# Antibody substitutions against an archaeal YggU family protein

The target is a small YggU family protein from a Candidatus Woesearchaeota archaeon. The site combines a charged helix end and the loop after it, a nearby strand and turn, and the C-terminal tail.

Target sequence: MIKIQVKPNAKRSEILEESCDFLKIALAAPAHEGKANSELIRFLKKERGWRIDIVKGKTSKTKLVDIKHD

Starting antibody Fv: VH: EVQLQESGPSLVKPSQTLSLTCSVTGDSSSGSYWNWIRKFPGNKLEYMGYIPTSEYIIYNPSLESRISITRDTSKNQYYLQLNSVTTEDTATYFCARSYLGVFLDYWGQGTTLTVSS VL: QAVVTQESALTTSPGETVTLTCRSSTGAVTTSNYANWVQEKPDHLFTGLIGGTSNRFPGVPARFSGSLIGDKAALTITGAQTEDEAIYFCALQYNKVFVFGGGTKLTVL

Co-folded model of the target and the binder:
């Protein structure tokens, strides 16, 4: 499980901070939870090849995420 | 504890394909990704690539025309193929875990492969 | 292609603090290069120490720390021990591919 803090309404999506159990991510998407969540999933798949499940915090800037394996 | 074991032939002839297996045991947490790295004579390390999913594979561009990394998740095995080898491919080959793709924490013991006529 | 440069060799004594550095040919090393430090002991025994610049892996002694110093990544061993005699490699990530330095042979006498 990884904690992700999102910063929506960014100019571009990018990883701002990362440790073994935490990411801070700027998202090029509106703060509306559905759009930011969709962009988070798209960005991490493109950037890292991750398929993620948002376990907690779907409507929060702080999310708990699990990485799914094939 | 995560353990990695490389296996494969110790000798391959030039122009043939090198094929190696990485076998993984122990707890695999979500976010574990498996990399291939080789060490040449003279202490030089080269990152070869990794496979986070069957649809997303990263190769070192210097090897892209010759390399293939695949996996069998039911066996917890990860495979390296390197085509058209030359004596310059003689090295010790390692598999290593990268947690989240960026934290290279666990390494196998390596397997030495010689390319020679 | 990026070149990653390390000191070829360093000598220290037990109890001393020593800092190994890792330089990028492309400019200053940043957190986006995800600097990793890996220790090699005889018979190809590789152990990850630090990743993402400063994140010490579980089980790694607290005397090992990672940082950015100036434009370089750095591994600091505070209170070196004789078992720290090893080769230390840094790796920097560029476009999702790691590039390794040439390794620093640390001698502890």
């Amino acid at each position: 499980m990884i904690k992700i803090q999102v910063k929506p309404n960014a100019k571009r999506s990018e990883i701002l901070e990362e440790s073994c159990d935490f990411l801070k991510i700027a998202l090029a998407a509106p703060a509306h939870e559905g759009k930011a969540n969709s962009e988070l999933i798209r960005f991490l798949k493109k950037e890292r090849g991750w398929r993620i499940d948002i376990v907690k915090g779907k409507t929060s800037k702080t999310k708990l995420v699990d990485i799914k394996h094939d | 504890e995560v353990q990695l074991q490389e296996s494969g032939p110790s000798l391959v002839k030039p122009s043939q394909t090198l094929s190696l297996t990485c076998s993984v045991t122990g707890d695999s947490s979500s976010g574990s990704y498996w990399n291939w790295i080789r060490k040449f004579p003279g202490n030089k390390l080269e990152y070869m690539g990794y496979i986070p999913t069957s649809e997303y594979i990263i190769y070192n561009p210097s090897l892209e025309s010759r390399i293939s990394i695949t996996r069998d998740t039911s066996k917890n095995q990860y495979y390296l193929q390197l085509n058209s080898v030359t004596t310059e491919d003689t090295a010790t080959y390692f598999c290593a875990r990268s947690y989240l793709g960026v934290f290279l924490d666990y390494w196998g013991q390596g397997t030495t492969l010689t390319v020679s006529s | 292609q990026a070149v990653v440069t390390q000191e070829s060799a360093l000598t220290t004594s037990p109890g001393e603090t020593v800092t190994l550095t890792c330089r990028s040919s492309t400019g200053a090393v940043t957190t986006s290069n995800y600097a990793n430090w890996v220790q090699e002991k005889p018979d190809h025994l590789f152990t990850g120490l630090i990743g993402g610049t400063s994140n010490r892996f579980p089980g790694v002694p607290a005397r090992f720390s990672g940082s950015l110093i100036g434009d370089k990544a750095a591994l600091t061993i505070t209170g070196a021990q004789t078992e720290d005699e090893a080769i230390y490699f840094c790796a920097l990530q560029y476009n999702k591919v790691f590039v390794f330095g040439g390794g620093t042979k640390l001698t502890v006498l």

Numbering runs sequentially along each chain, not by an antibody scheme. Every structure and effect here is computed rather than measured. Each mutant is built on and compared with the working design, meaning the best one so far.

## Light-chain K96N

Light-chain K96N has a predicted cost for complex formation. In CDR-L3, K96 lies against target E47 and hydrogen bonds to the backbone of target K46 and E47. A long, positive side chain suits the exposed carbonyls at a helix end, and asparagine is shorter and neutral. That explanation is an inference, since the mutant has no reliable pose.

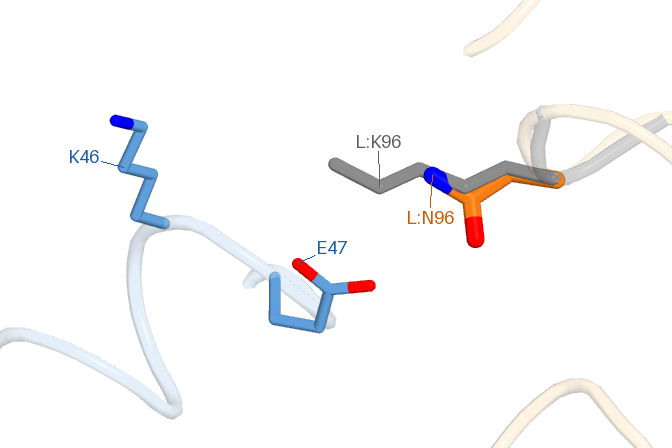
Light-chain K96N laid onto the earlier pose near target K46 and E47, with the old side chain gray, the new one orange and target residues blue. Each close-up shows one of several predicted models, with close polar atoms joined by dashes; the discussion ignores those that don't recur across predictions.

## Heavy-chain S54N and L100I

The short version for heavy-chain S54N with L100I: likely worse binding. S54 in CDR-H2 hydrogen bonds to target D70. L100 in CDR-H3 rests on target I2, C20 and W50, while its backbone bonds to target R48. Isoleucine branches closer to the backbone and may fit that hydrophobic patch poorly, but the pose is uncertain and neither substitution is tested alone.

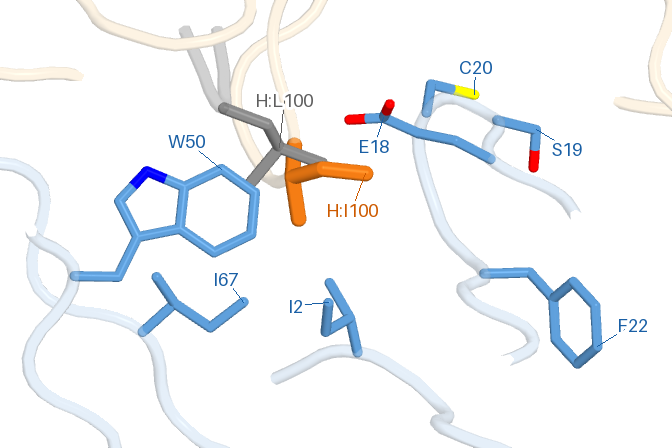
Heavy-chain L100I beside target I2, C20 and W50.

## Heavy-chain S29R and S54P

Against the working design, heavy-chain S29R with S54P likely wins on binding. Position 29 in CDR-H1 loses its backbone hydrogen bond to target H69. P54 only grazes target D70, giving up serine's hydrogen bonds, and heavy-chain T53 loses its packing there too.

Meanwhile heavy-chain V102 gains contact with target R48, and heavy-chain F103 with target E18. A small shift toward CDR-H3 may explain the gain, though neither substitution can take sole credit. Both are carried forward.

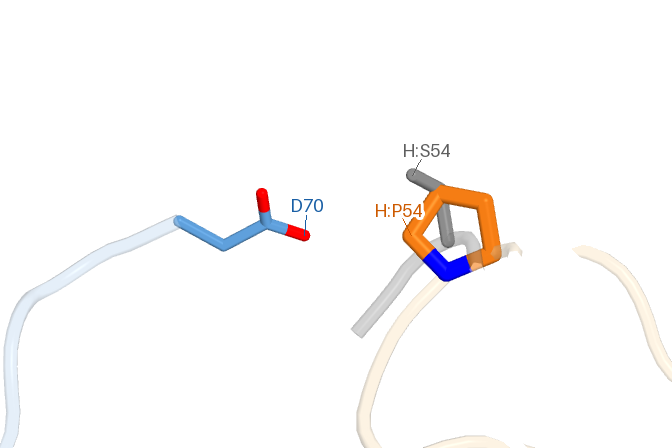
Heavy-chain S54P beside target D70.

## Light-chain Y34I

On a quick pass, light-chain Y34I seems to hurt predicted binding. This CDR-L1 tyrosine packs against target E18 and hydrogen bonds to both E18 and R48. Isoleucine, shorter and nonpolar, only brushes R48. A new bond from heavy-chain Y99 to the target C20 backbone apparently cannot compensate.

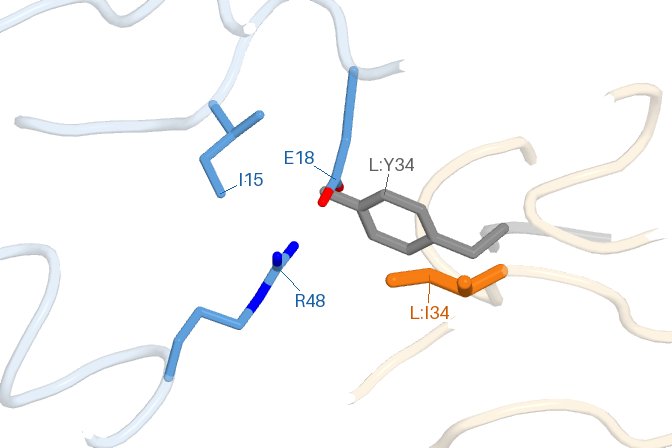
Light-chain Y34I with target I15, E18 and R48.

## Heavy-chain Y56N

Carrying heavy-chain Y56N, the antibody is predicted to bind far more weakly than the working design. Y56 in CDR-H2 lies across target R48 and G49 and hydrogen bonds to the target E47 backbone. Asparagine can also donate hydrogen bonds, but probably lacks the reach and flat surface needed. No dependable pose emerges.

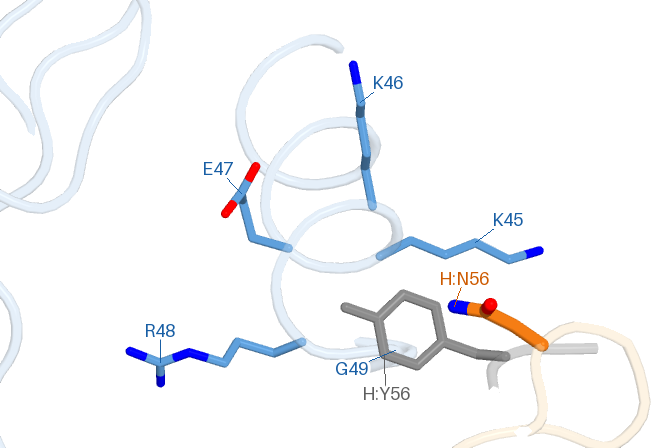
Heavy-chain Y56N beside target K45 through G49.

## Heavy-chain V102H

For heavy-chain V102H, the predicted consequence is a loss in binding. V102 in CDR-H3 sits against target R48. Histidine is bigger and more polar, so it may crowd the arginine or disturb its own loop. The mutant's placement is too uncertain to say which.

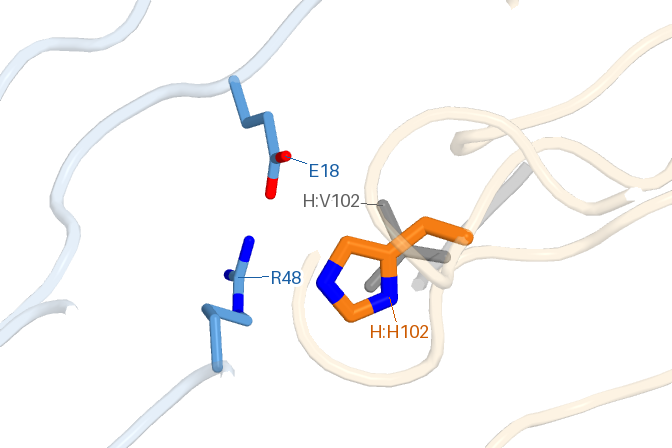
Heavy-chain V102H near target E18 and R48.

## Heavy-chain Y56I

The short version for heavy-chain Y56I: likely much worse binding. Isoleucine offers hydrophobic surface, but no ring to cover target R48 and G49 and no hydroxyl for the target E47 backbone. Again the pose is unresolved. Alongside Y56N, this suggests that neither polarity nor hydrophobicity alone is enough.

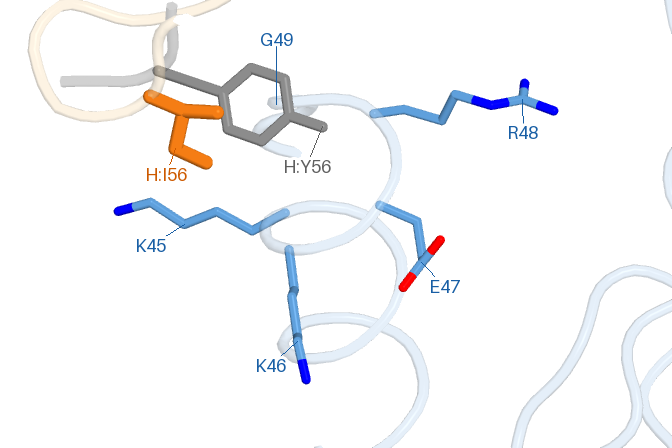
Heavy-chain Y56I beside target E47, R48 and G49.

## Heavy-chain F103G

Against the working design, heavy-chain F103G likely loses by a wide margin. The CDR-H3 phenylalanine covers target E18, S19 and C20, where the strand enters a turn. Glycine removes that whole surface and may loosen the loop as well. The complex cannot be placed with confidence.

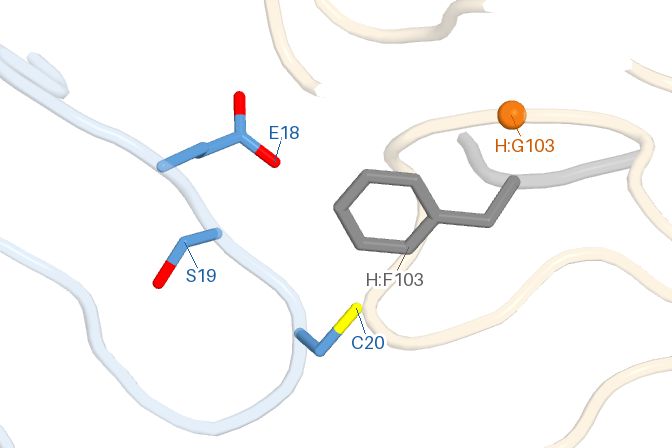
Heavy-chain F103G with target E18, S19 and C20.

## Heavy-chain F103T

At first look, heavy-chain F103T seems to hurt predicted binding badly, again without a trustworthy pose. Threonine is less flexible than glycine but still too small to span target E18 through C20. That points to the missing ring, more than loop flexibility, as the shared problem.

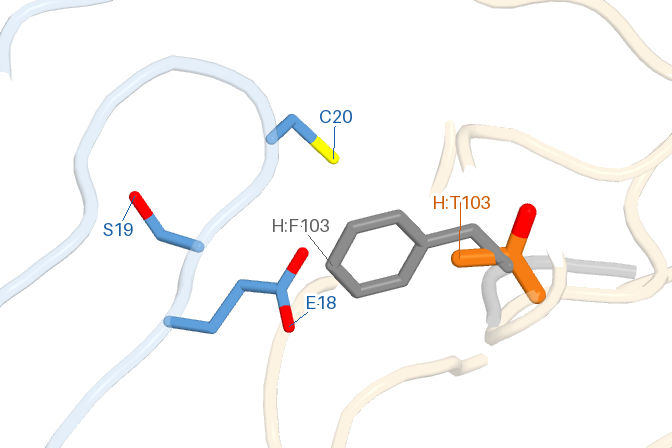
Heavy-chain F103T laid onto the earlier pose beside target E18, S19 and C20.

## Light-chain Y34F

With light-chain Y34F, the modelled interaction is weaker than the working design's. The ring still rests on target E18, but the hydrogen bonds to target E18 and R48 disappear. Since only the hydroxyl is removed, this is good evidence that it matters between these charged residues, and it fits the Y34I result.

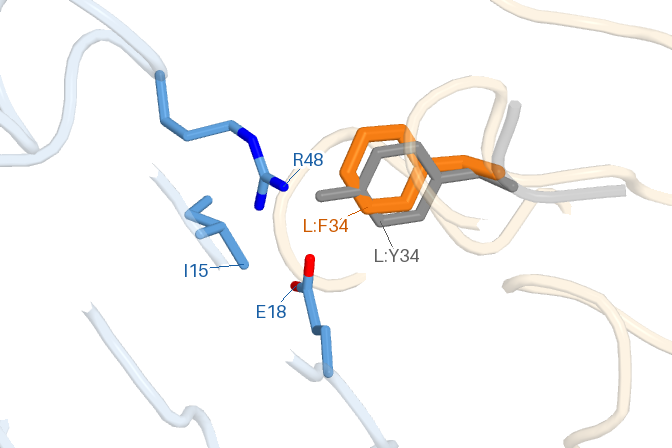
Light-chain Y34F with target I15, E18 and R48.

## Heavy-chain V102A

Heavy-chain V102A brings a large predicted loss in complex formation. Alanine trims away the branches that meet target R48, and no convincing pose remains. With histidine also unfavorable, valine's intermediate size seems to suit this spot, either for the contact or for supporting CDR-H3.

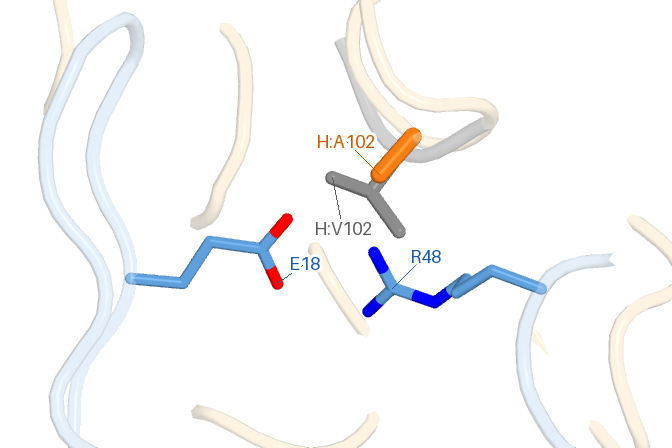
Heavy-chain V102A near target E18 and R48.

## Heavy-chain T53E

The short version for heavy-chain T53E: binding is likely worse. T53 in CDR-H2 makes only glancing contact with target G49 and R51. Glutamate packs against R51 and forms a salt bridge with it, but also comes close to the negative target D70.

Elsewhere, heavy-chain G31 and Y99 gain hydrogen bonds to target H69 and C20 respectively, and heavy-chain P52 settles against target G49. Repulsion from D70, plus the cost of stripping water from a charge, may outweigh all of this.

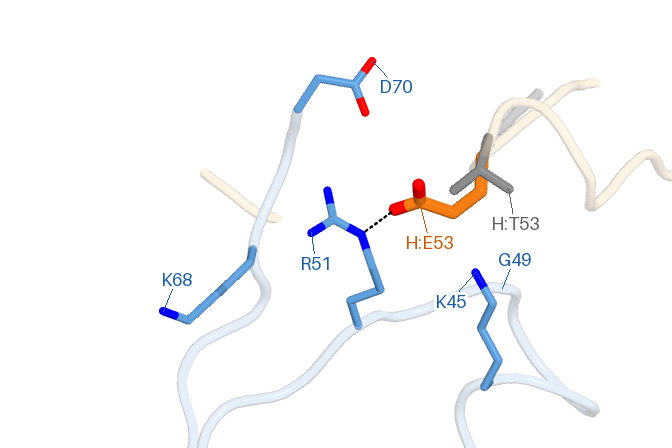
Heavy-chain T53E with target G49, R51, K68 and D70.

## Heavy-chain P54R and light-chain K96R

Against the working design, heavy-chain P54R with light-chain K96R likely loses on binding. P54 hardly reaches target D70, while K96 bonds to the target K46 backbone and lies on target E47. Arginines near those acids look attractive, yet the pose is unreliable. Losing proline's rigidity or enlarging lysine's tip could be responsible, and this pair cannot separate the two.

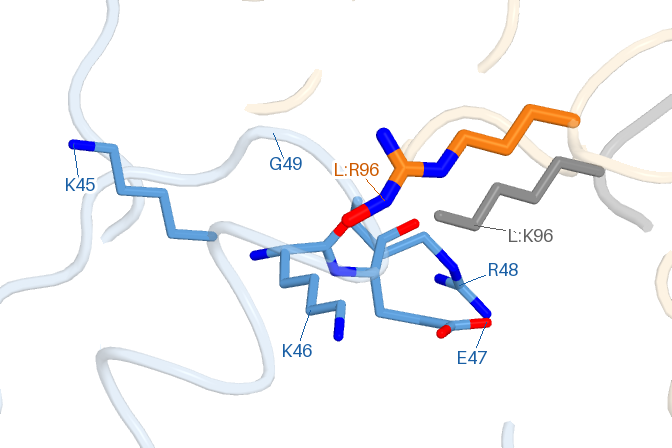
Light-chain K96R beside target K45 through G49.

## Heavy-chain P52Y

On a quick pass, heavy-chain P52Y seems to help predicted binding greatly. The CDR-H2 proline scarcely contacts target R48, whereas tyrosine packs against target G49 and W50. Glycine leaves the backbone exposed, which plausibly makes room for a flat ring beside the tryptophan.

Heavy-chain Y33 switches from packing on target W50 to hydrogen bonding with it and with the target R48 backbone. Heavy-chain S30 gains contact with target H69. Heavy-chain V102 loses its packing on R48, and light-chain Y34 its bond to target E18, but the trade is favorable. P52Y joins the working design.

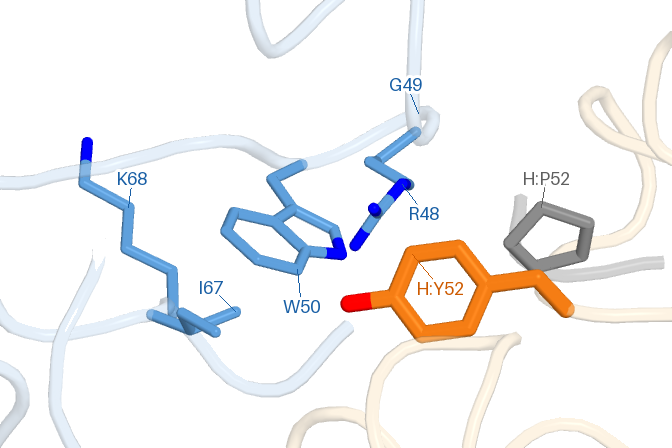
Heavy-chain P52Y with target R48, G49, W50, I67 and K68.

## Heavy-chain Y33F

Carrying heavy-chain Y33F, the antibody is expected to bind much more weakly than the working design. Phenylalanine keeps the CDR-H1 ring but lacks the hydroxyl for the newly formed bonds to target W50 and the R48 backbone. The pose becomes uncertain, suggesting that those bonds help hold the interface in register.

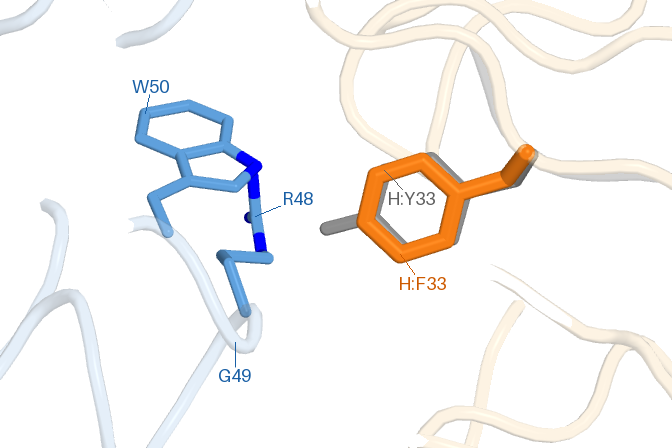
Heavy-chain Y33F beside target R48, G49 and W50.

## Heavy-chain Y56S

The predicted consequence of heavy-chain Y56S is a large loss. Y56 now bonds to the backbone of target K46, E47 and R48 while covering R48 and G49. Serine only skims the latter two, its hydroxyl presumably too far back to bond. Light-chain Y34 regains its bond to target E18, but heavy-chain L100 slips off target C20. Like the other replacements, serine cannot supply ring and reach together.

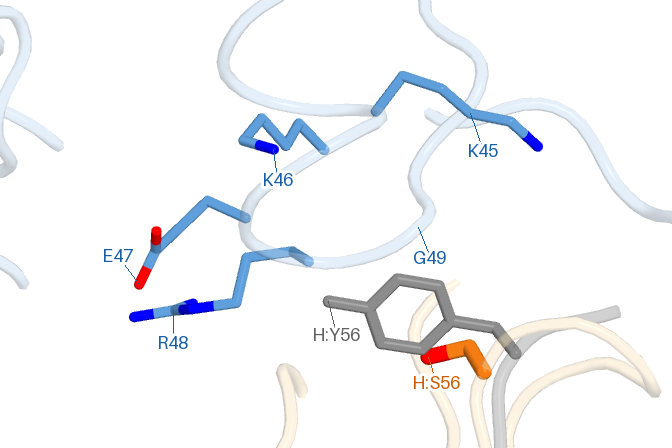
Heavy-chain Y56S beside target K45 through G49.

## Heavy-chain R29S

The short version for heavy-chain R29S: likely better binding. Both arginine and serine have only marginal contact with target H69, so the contacts do not explain the gain. The substitution is kept, restoring the starting residue. It hints that arginine was not what helped in the earlier pair, although the surroundings have since changed.

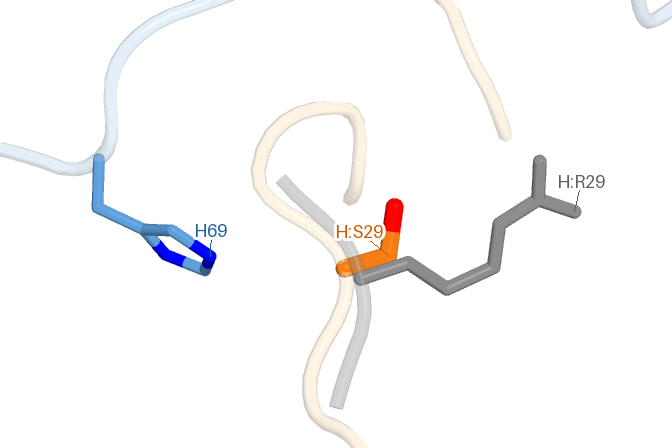
Heavy-chain R29S near target H69.

## Heavy-chain F103W

Against the working design, heavy-chain F103W likely loses heavily on binding. Tryptophan keeps contact with target S19 and C20 but gives up target E18. Heavy-chain L100 also leaves C20, light-chain Y34 stops packing on E18, and light-chain K96 loses its bond to the target E47 backbone. The larger ring probably pushes its neighbors out of place. Given the glycine and threonine results, this position seems to need a close size match.

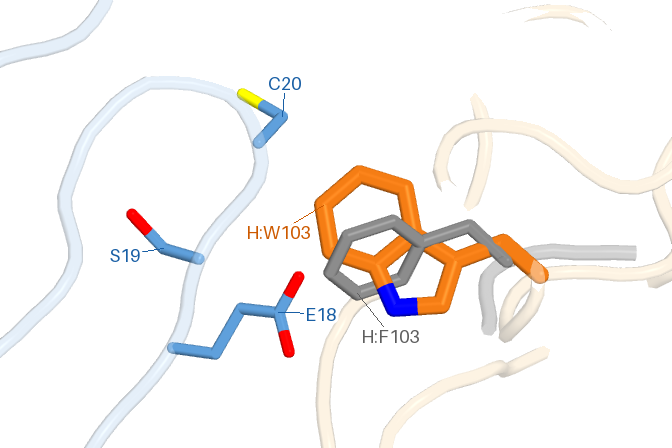
Heavy-chain F103W with target E18, S19 and C20.

## The final design

The best design overall carries heavy-chain P52Y and S54P, with position 29 back to serine. It is predicted to bind far better than the starting antibody, with a confidently modelled interface.

Final sequence: VH: EVQLQESGPSLVKPSQTLSLTCSVTGDSSSGSYWNWIRKFPGNKLEYMGYIYTPEYIIYNPSLESRISITRDTSKNQYYLQLNSVTTEDTATYFCARSYLGVFLDYWGQGTTLTVSS VL: QAVVTQESALTTSPGETVTLTCRSSTGAVTTSNYANWVQEKPDHLFTGLIGGTSNRFPGVPARFSGSLIGDKAALTITGAQTEDEAIYFCALQYNKVFVFGGGTKLTVL

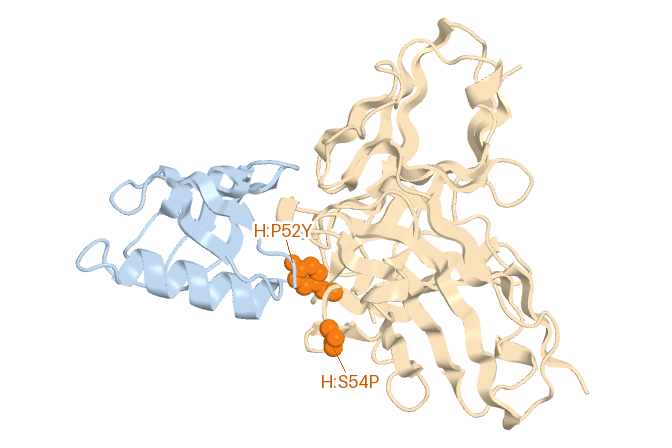
The final complex, with the target pale blue, the antibody pale orange and side chains that differ from the start as orange spheres.

## What this target wants from a binder

The predictions favor tyrosines around the target's helix end and following loop, K46 through W50. Heavy-chain Y56 supplies a ring and a hydroxyl that reaches the backbone, Y52 covers target G49 and W50, and heavy-chain Y33 bonds to target R48 and W50. Light-chain K96 adds a long, positive side chain at the helix end.

Beside this, the models favor a phenylalanine-sized ring at heavy-chain 103 over target E18 through C20, and a tyrosine at light-chain 34 to bond with target E18 and R48. Heavy-chain L100 covers target I2, C20 and W50, though it is never varied alone. Valine is the best residue tried at heavy-chain 102, even though its contact does not persist. Near the target's tail, the favored design has serine at heavy-chain 29 and proline at 54, the latter never tested by itself.

The predictions argue against removing the hydroxyl at heavy-chain 33 or light-chain 34, shortening heavy-chain Y56 or light-chain K96, and resizing heavy-chain V102 or F103. They also disfavor glutamate at heavy-chain 53, where a salt bridge to target R51 comes with a like charge nearby at target D70.